The binder covered a surface near the C-terminus of RaiA, a ribosome-associated translation inhibitor from an Acidimicrobiia bacterium. There a short helix displayed nonpolar side chains between glutamates, next to a loop carrying prolines and a lysine. Every structure and every effect on binding described here came from computation, and none was measured.

Target sequence, possibly a single domain: MEVRIRGRGIRFTDETRAHAVGRVSRTAKFFDRLGEIDVNVTRVNSHDTDHRFRAELSARAAGQVVRATGEGDTVSRSIDAASEHFERRLRRLSQKLSDRRRHRPKPDVRAGGRRRRSDRPDDRHTSISRVRRPVGKPMTPEEAAIVMDEMGQTVVLFSNVETGDLNVIHRSKGGWLELIEPA

Starting binder, 68 residues: DRNRRGARRGERETRRFLRRTSNPELRRRGRIVIADIQAYFATGELLFLQDAALDGHRLRRAARAAAR

Structure prediction before any mutation:
């Protein structure tokens, strides 16, 4: 798998180029059939005190083109941000493909190797539906509540930007918000 | 599909906003919202729509602050 890096009006030091290749290559390890990754960095006009760079990663994955962008105050930081978004998009694509393959696994009846049930088998079945939900961009609990409402959801799993922990926020049937966080 | 209709509306509104503002920070934030929505259209993944909702909120908050 190959990484191509270019930038309009941008001079890549050996160190920056090595960082970019390493960061992008780590991202690519999540996906078996990832084609060549193109990294394009441009300078973004900005009124803030720092120069800003935008990186775009693109590659073919599972027969489609996947793109992600990110910005930063340095070339390396813009590539890091874009790589994070790109990785997230690849993870979602990989989960989608994996879910299709696992939808209806055969019972082991044909193998004849059925395990015996426990001594107390009067087990009231509780159906658990597994939902794979990738964690998105870090956000505050207040932002998560707003996103939850805008998406029409009653629960959101997110990365708390203030703590770095995974949190869950949900709106109870009574209408109040509850934040669940690790101890 | 309701999610796709909402995403199209969000994209149109964001592009309309971008045509009316010269503030570089607000333009940058608006382009991020567009990129999130385009990723949703390309993949169908609701997490990109979630990203769009977050970035849209951040854009509106920044726009209100700039208007003061």
């Amino acid at each position: 798998m190959e990484v191509r890096i270019r930038g309009r009006g941008i001079r890549f030091t050996d160190e920056t180029r090595a960082h970019a290749v390493g960061r992008v290559s780590r991202t690519a390890k999540f996906f078996d059939r990832l084609g060549e990754i193109d990294v394009n960095v441009t300078r973004v006009n900005s009124h803030d005190t720092d120069h800003r760079f935008r990186a775009e990663l693109s590659a073919r994955a599972a027969g489609q083109v996947v793109r992600a962008t990110g910005e930063g105050d340095t070339v390396s930081r813009s590539i890091d941000a874009a790589s994070e978004h790109f990785e997230r998009r690849l993870r979602r694509l990989s989960q989608k493909l994996s879910d299709r393959r696992r939808h209806r696994p055969k019972p082991d009846v044909r193998a004849g190797g059925r395990r015996r049930r426990s001594d107390r088998p009067d087990d009231r079945h509780t159906s658990i539906s597994r939902v794979r939900r990738p964690v998105g961009k870090p956000m505050t609990p207040e932002e998560a509540a707003i996103v939850m409402d805008e998406m029409g959801q009653t629960v959101v799993l997110f990365s708390n930007v203030e703590t770095g922990d995974l949190n869950v926020i949900h709106r109870s049937k009574g209408g109040w918000l509850e934040l669940i966080e690790p101890a | 599909d309701r999610n796709r209709r909402g995403a199209r509306r969000g994209e149109r509104e964001t592009r309309r906003f971008l045509r009316r503002t010269s503030n570089p920070e607000l333009r940058r934030r608006g382009r991020i919202v567009i990129a999130d929505i385009q990723a949703y259209f390309a993949t169908g993944e609701l997490l990109f729509l979630q990203d769009a909702a977050l970035d849209g909120h951040r854009l509106r908050r920044a726009a209100r602050a700039a208007a003061r």

The binder met this surface with its third helix. Each round made one or two replacements in the incumbent, the best design up to that point, and was judged against it.

Round 1 made R28N in the binder's second helix, where the arginine had no lasting contact with the target. From what the model said, it likely had no effect on binding, and the incumbent stayed. The binder settled differently, but the asparagine found no partner either.

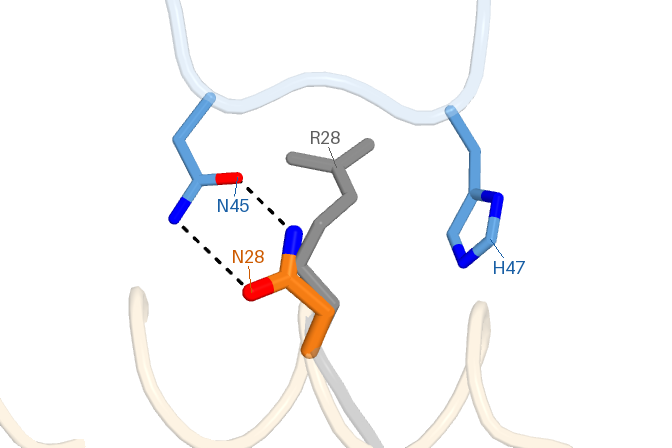
R28N near target N45 and H47, with the old side chain gray, the new one orange and target residues blue. Here and below, any dashes link polar atoms that lie close in one sampled model; the text counts only contacts that most of the models share.

Round 2 made A39K+R58V. Binder A39, in the second helix, was off the interface. R58, in the third, lay near the like-charged target K137, formed a salt bridge with target E143 and hydrogen-bonded to the backbone of target P138. With this pair, the predicted association deteriorated sharply, and no reliable pose emerged. Valine can form neither bond, a plausible cause, though A39K may have contributed.

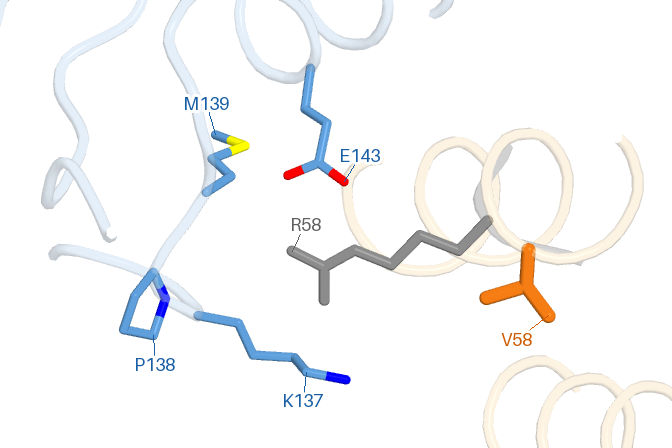
R58V with target K137, P138, M139 and E143.

Round 3 made P24R+L47F. Binder P24, in the second helix, had no target partner, while L47, in the third, rested against the target loop at P134 and G136. Introduced into the incumbent, the pair produced a loss in predicted binding. The binder moved, and F47 kept both loop contacts while reaching target R67. R24 remained free, and binder R58 drew away from target K137. These contacts did not explain the loss.

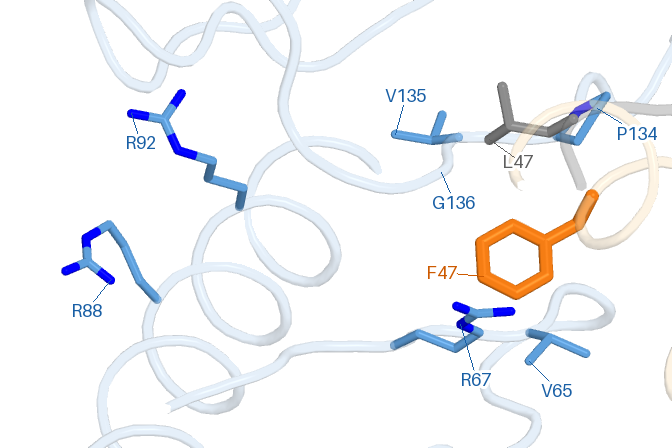
L47F with target R67, P134, G136 and their neighbors.

Round 4 made Q50F+L54I in the third helix. Binder Q50 lay against target V147 and M151, and L54 against target M139, E143 and V147. According to the model, binding likely fell steeply, and the binder could not be placed with confidence. Both replacements reshaped the center of the interface, so either could have spoiled the fit.

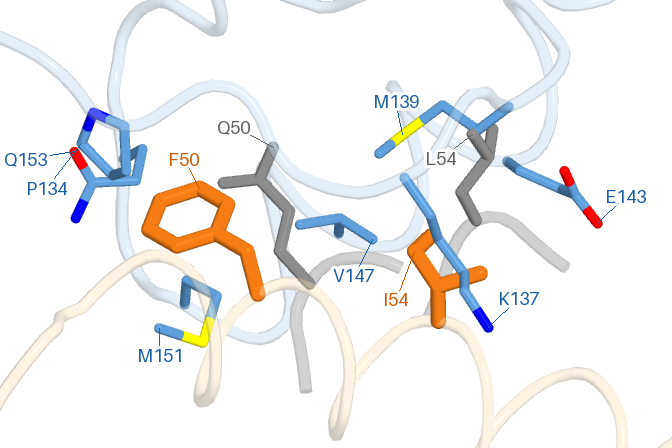
Q50F+L54I with target M139, E143, V147, M151 and nearby residues.

Round 5 made L54P, replacing that same central leucine alone. The modelled association deteriorated badly, leaving no dependable pose. Proline lacks a backbone NH and offers little side chain, so it probably both disrupted the helix and uncovered the nonpolar patch.

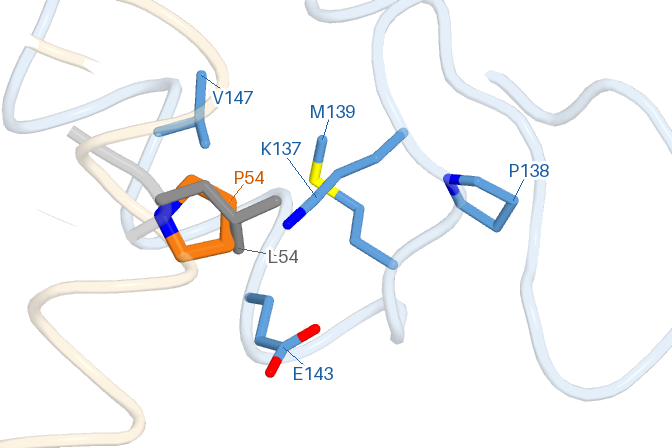
L54P with target M139, E143, V147 and the adjoining loop.

Round 6 made L47Y+D55Q. Binder L47 touched target P134 and G136, and D55, further along the third helix, formed a salt bridge with target K137. The pair produced a large loss in predicted binding, with no trustworthy placement. Removing the lysine's counter-charge or crowding the loop with a large ring could each have been responsible.

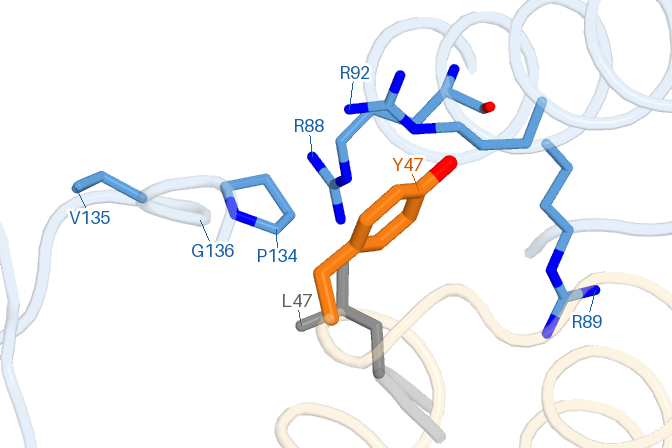
L47Y with target P134, V135, G136 and nearby arginines.

Round 7 made L54F at the leucine facing target M139, E143 and V147. From what the model said, binding likely diminished greatly, and the pose was uncertain. Phenylalanine is nonpolar too, but its rigid ring was probably too bulky for this spot.

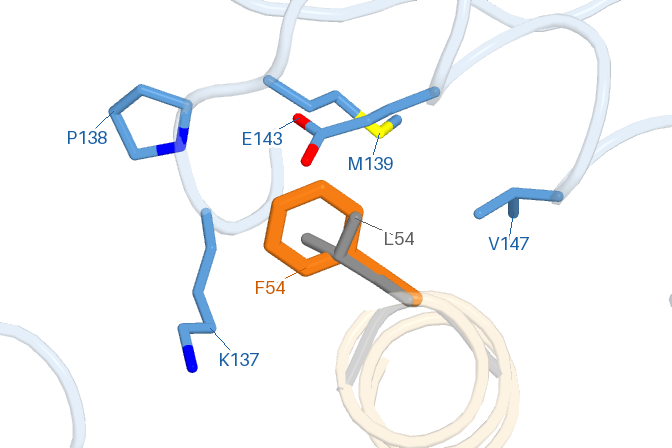
L54F with target K137, P138, M139, E143 and V147.

Round 8 made L54I at the same site, this time with binder Q50 intact. The predicted association deteriorated sharply and no convincing complex formed, so this replacement alone could account for round 4. Isoleucine matches leucine in size but branches closer to the backbone. Together with proline and phenylalanine, it suggested that the site needed leucine's particular shape. The starting design remained the incumbent.

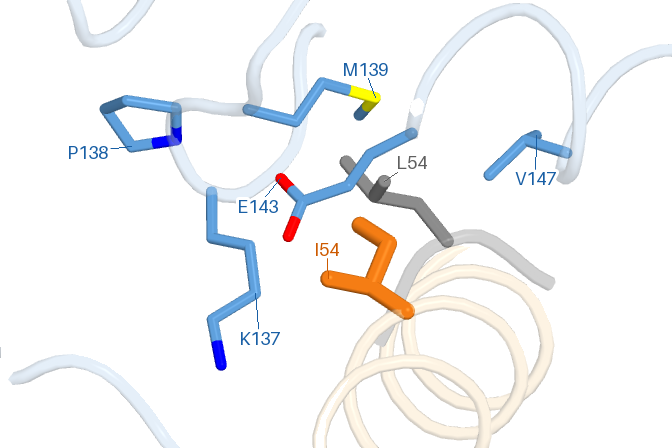
L54I with target M139, E143, V147 and the neighboring loop.

Round 9 made A53V in the third helix, where the alanine touched only target V147. It produced a gain in predicted binding and was carried forward. Valine retained that contact and also reached target E150 and M151, probably filling space against the target helix that a methyl group had left open.

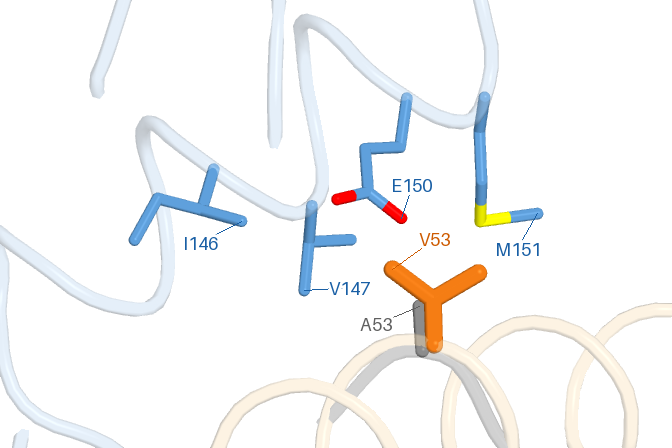
A53V with target I146, V147, E150 and M151.

Round 10 made L47H+R68Q. In the incumbent, binder L47 touched just target P134, and R68, at the C-terminus, had no partner. The model indicated that the pair likely enhanced binding, and both replacements were kept. Binder H47 lay against target P134 and G136, while Q68 stayed free. Binder L46 also came against target M151, and binder D55 nestled against target K137. A compact polar ring may have suited the loop's exposed backbone, but neither replacement was tested alone.

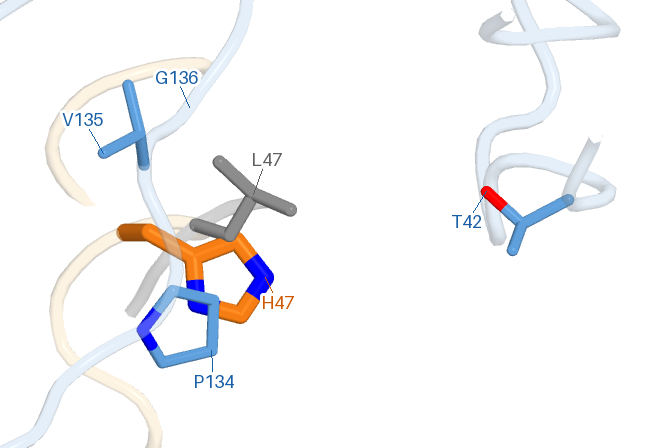
L47H with target T42, P134, V135 and G136.

Round 11 made D36E in the second helix, where the aspartate had no persistent target contact. The modelled association deteriorated, and the replacement was dropped. E36 only grazed target K137, while binder I32 lost target D48, binder A35 lost target H47, and binder H47 lost target G136. The longer side chain may have nudged the second helix away from the target loop bearing H47 and D48.

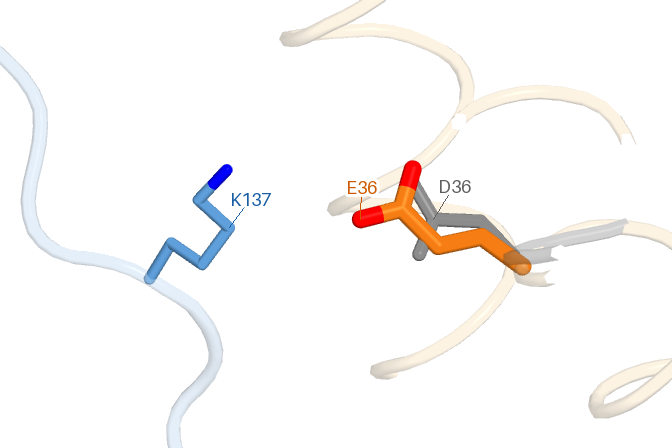
D36E with target K137.

Round 12 made A35R+R61L. Binder A35, in the second helix, sat against target H47, and R61, in the third, brushed target E143. The pair produced a loss in predicted binding and was discarded. R35 ended up near the positive target K137, L61 had no partner, and binder I32 and D55 drew away from target D48. Bulk or charge repulsion at position 35 may have been to blame.

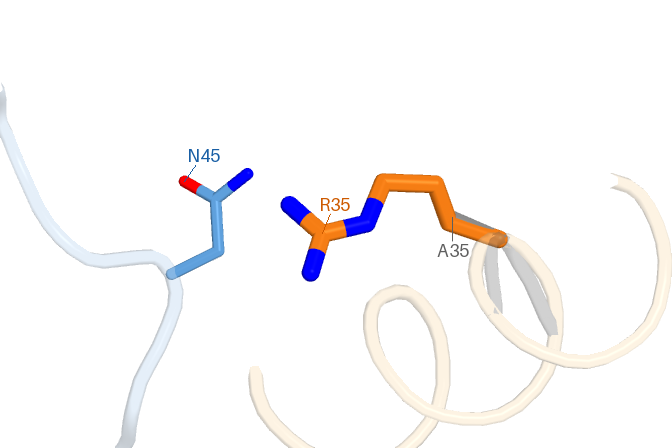
A35R with target N45.

Round 13 made A35R alone, again replacing the alanine beside target H47. By the model's account, binding likely diminished greatly. The binder repositioned, R35 held no contact, binder I32 and D55 left target D48, and binder H47 left target G136. Since the arginine did not approach target K137 here, size explained both rounds better than repulsion. Why the loss was smaller with R61L was unclear.

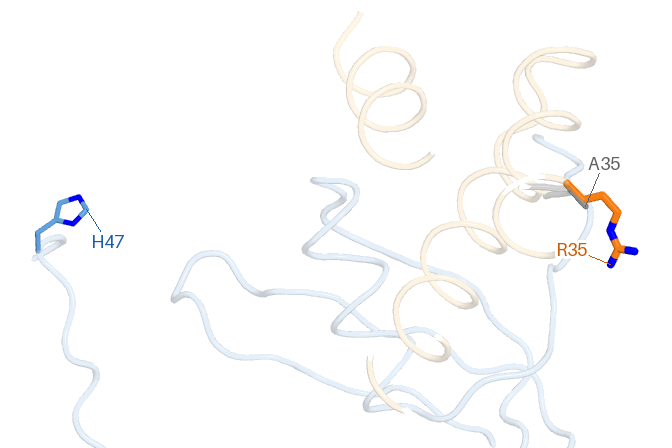
A35R with target H47.

Round 14 made Q50L, where the binder's glutamine now spanned target M139, V147 and M151. The predicted association deteriorated sharply. In an altered pose, leucine touched only V147, which binder L54 also picked up. Binder I32, L46 and H47 lost target D48, M151 and G136, respectively. Glutamine's reach probably mattered more than added hydrophobicity.

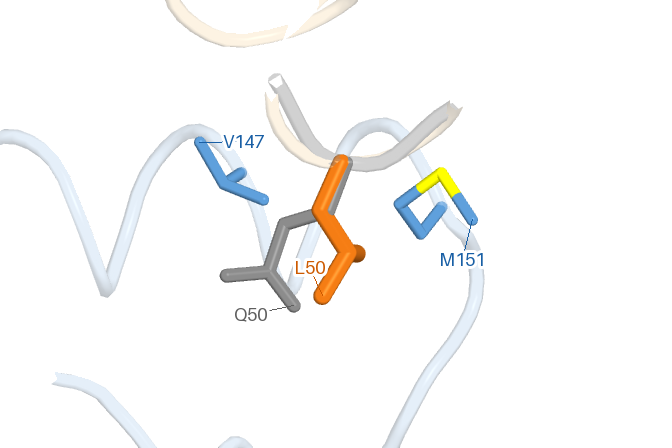
Q50L with target V147 and M151.

Round 15 made R60Y, replacing a third-helix arginine that formed a salt bridge with target E150. It produced a loss in predicted binding. The binder moved to another face of the target, where Y60 lay against target H19, G22 and R23 and hydrogen-bonded to target D80. Binder R2 and R5 engaged target D32, binder E13 met target M1, and the contacts with target H47 and D48 disappeared. The salt bridge had probably helped anchor the original site.

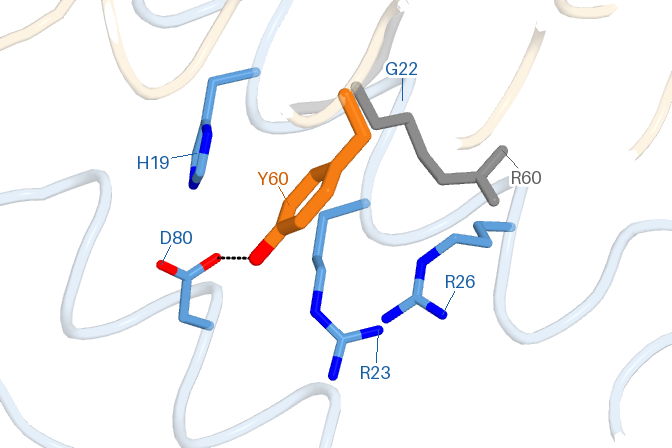
R60Y with target H19, G22, R23, R26 and D80.

Round 16 made R2P+L46I. Binder R2, in the first helix, skimmed target M151 and G152, and L46, in the third, rested on target M151. From what the model said, the pair likely left binding about the same, and it was not kept. P2 had no partner, I46 touched target R133 as well as M151, and binder Q50 gained a hydrogen bond to target Q153. This edge of the interface seemed tolerant of a change in shape.

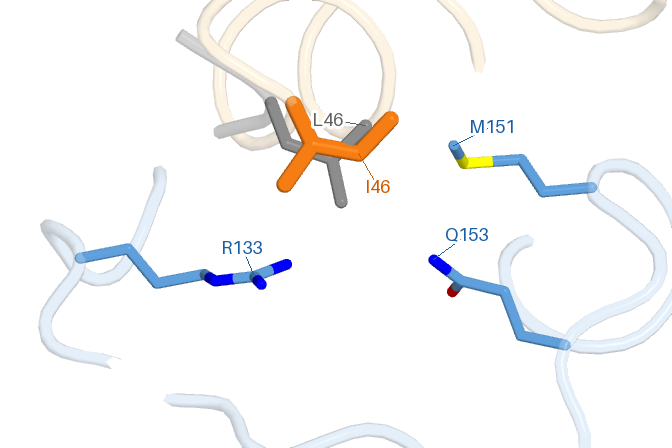
L46I with target R133, M151 and Q153.

Round 17 made I32V in the second helix, where the isoleucine leaned on target D48. The modelled association seemed to hold, and the incumbent stayed. Valine preserved the contact, suggesting that the extra carbon contributed little.

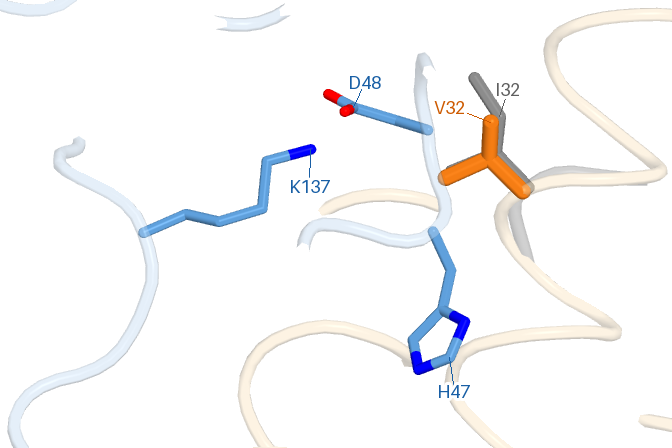
I32V with target H47, D48 and K137.

The best design overall was that of round 10, carrying A53V+L47H+R68Q. Its interface was confidently modelled, and its predicted binding was far better than the starting design's.

Final binder: DRNRRGARRGERETRRFLRRTSNPELRRRGRIVIADIQAYFATGELHFLQDAVLDGHRLRRAARAAAQ

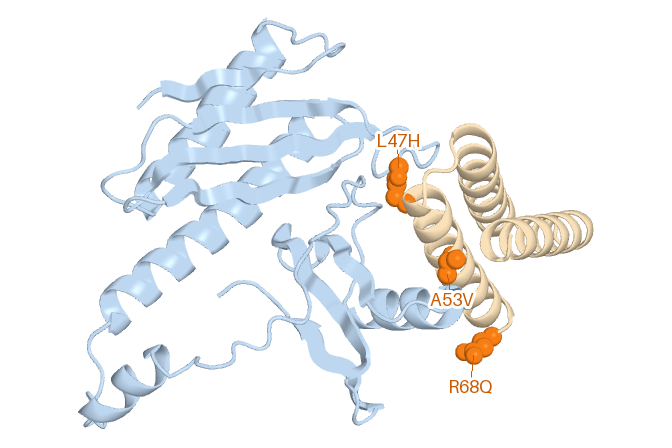
The final complex, with the target pale blue, the binder pale orange and side chains differing from the start as orange spheres.

The predictions favored a binder whose third helix closely fitted target M139, V147 and M151. That meant leucine at binder position 54, glutamine at 50 and valine at 53, flanked by L46 and L49 on target M151 and by H57 on target I146. Histidine at binder position 47 suited target P134 and G136, though it was tested only alongside R68Q. Around this core, the favored design paired binder D51 and D55 with target K137, R58 with target E143 and the P138 backbone, and R60 with target E150. On the second helix, it kept a small residue at 35 against target H47 and a branched nonpolar one at 32 against target D48.

The predictions argued against reshaping binder L54, putting leucine at 50, adding bulk at 35, lengthening D36 or giving up the R60 salt bridge. Large aromatics at 47 and loss of the charges at 55 or 58 also looked unfavorable, although those replacements were only tried in pairs.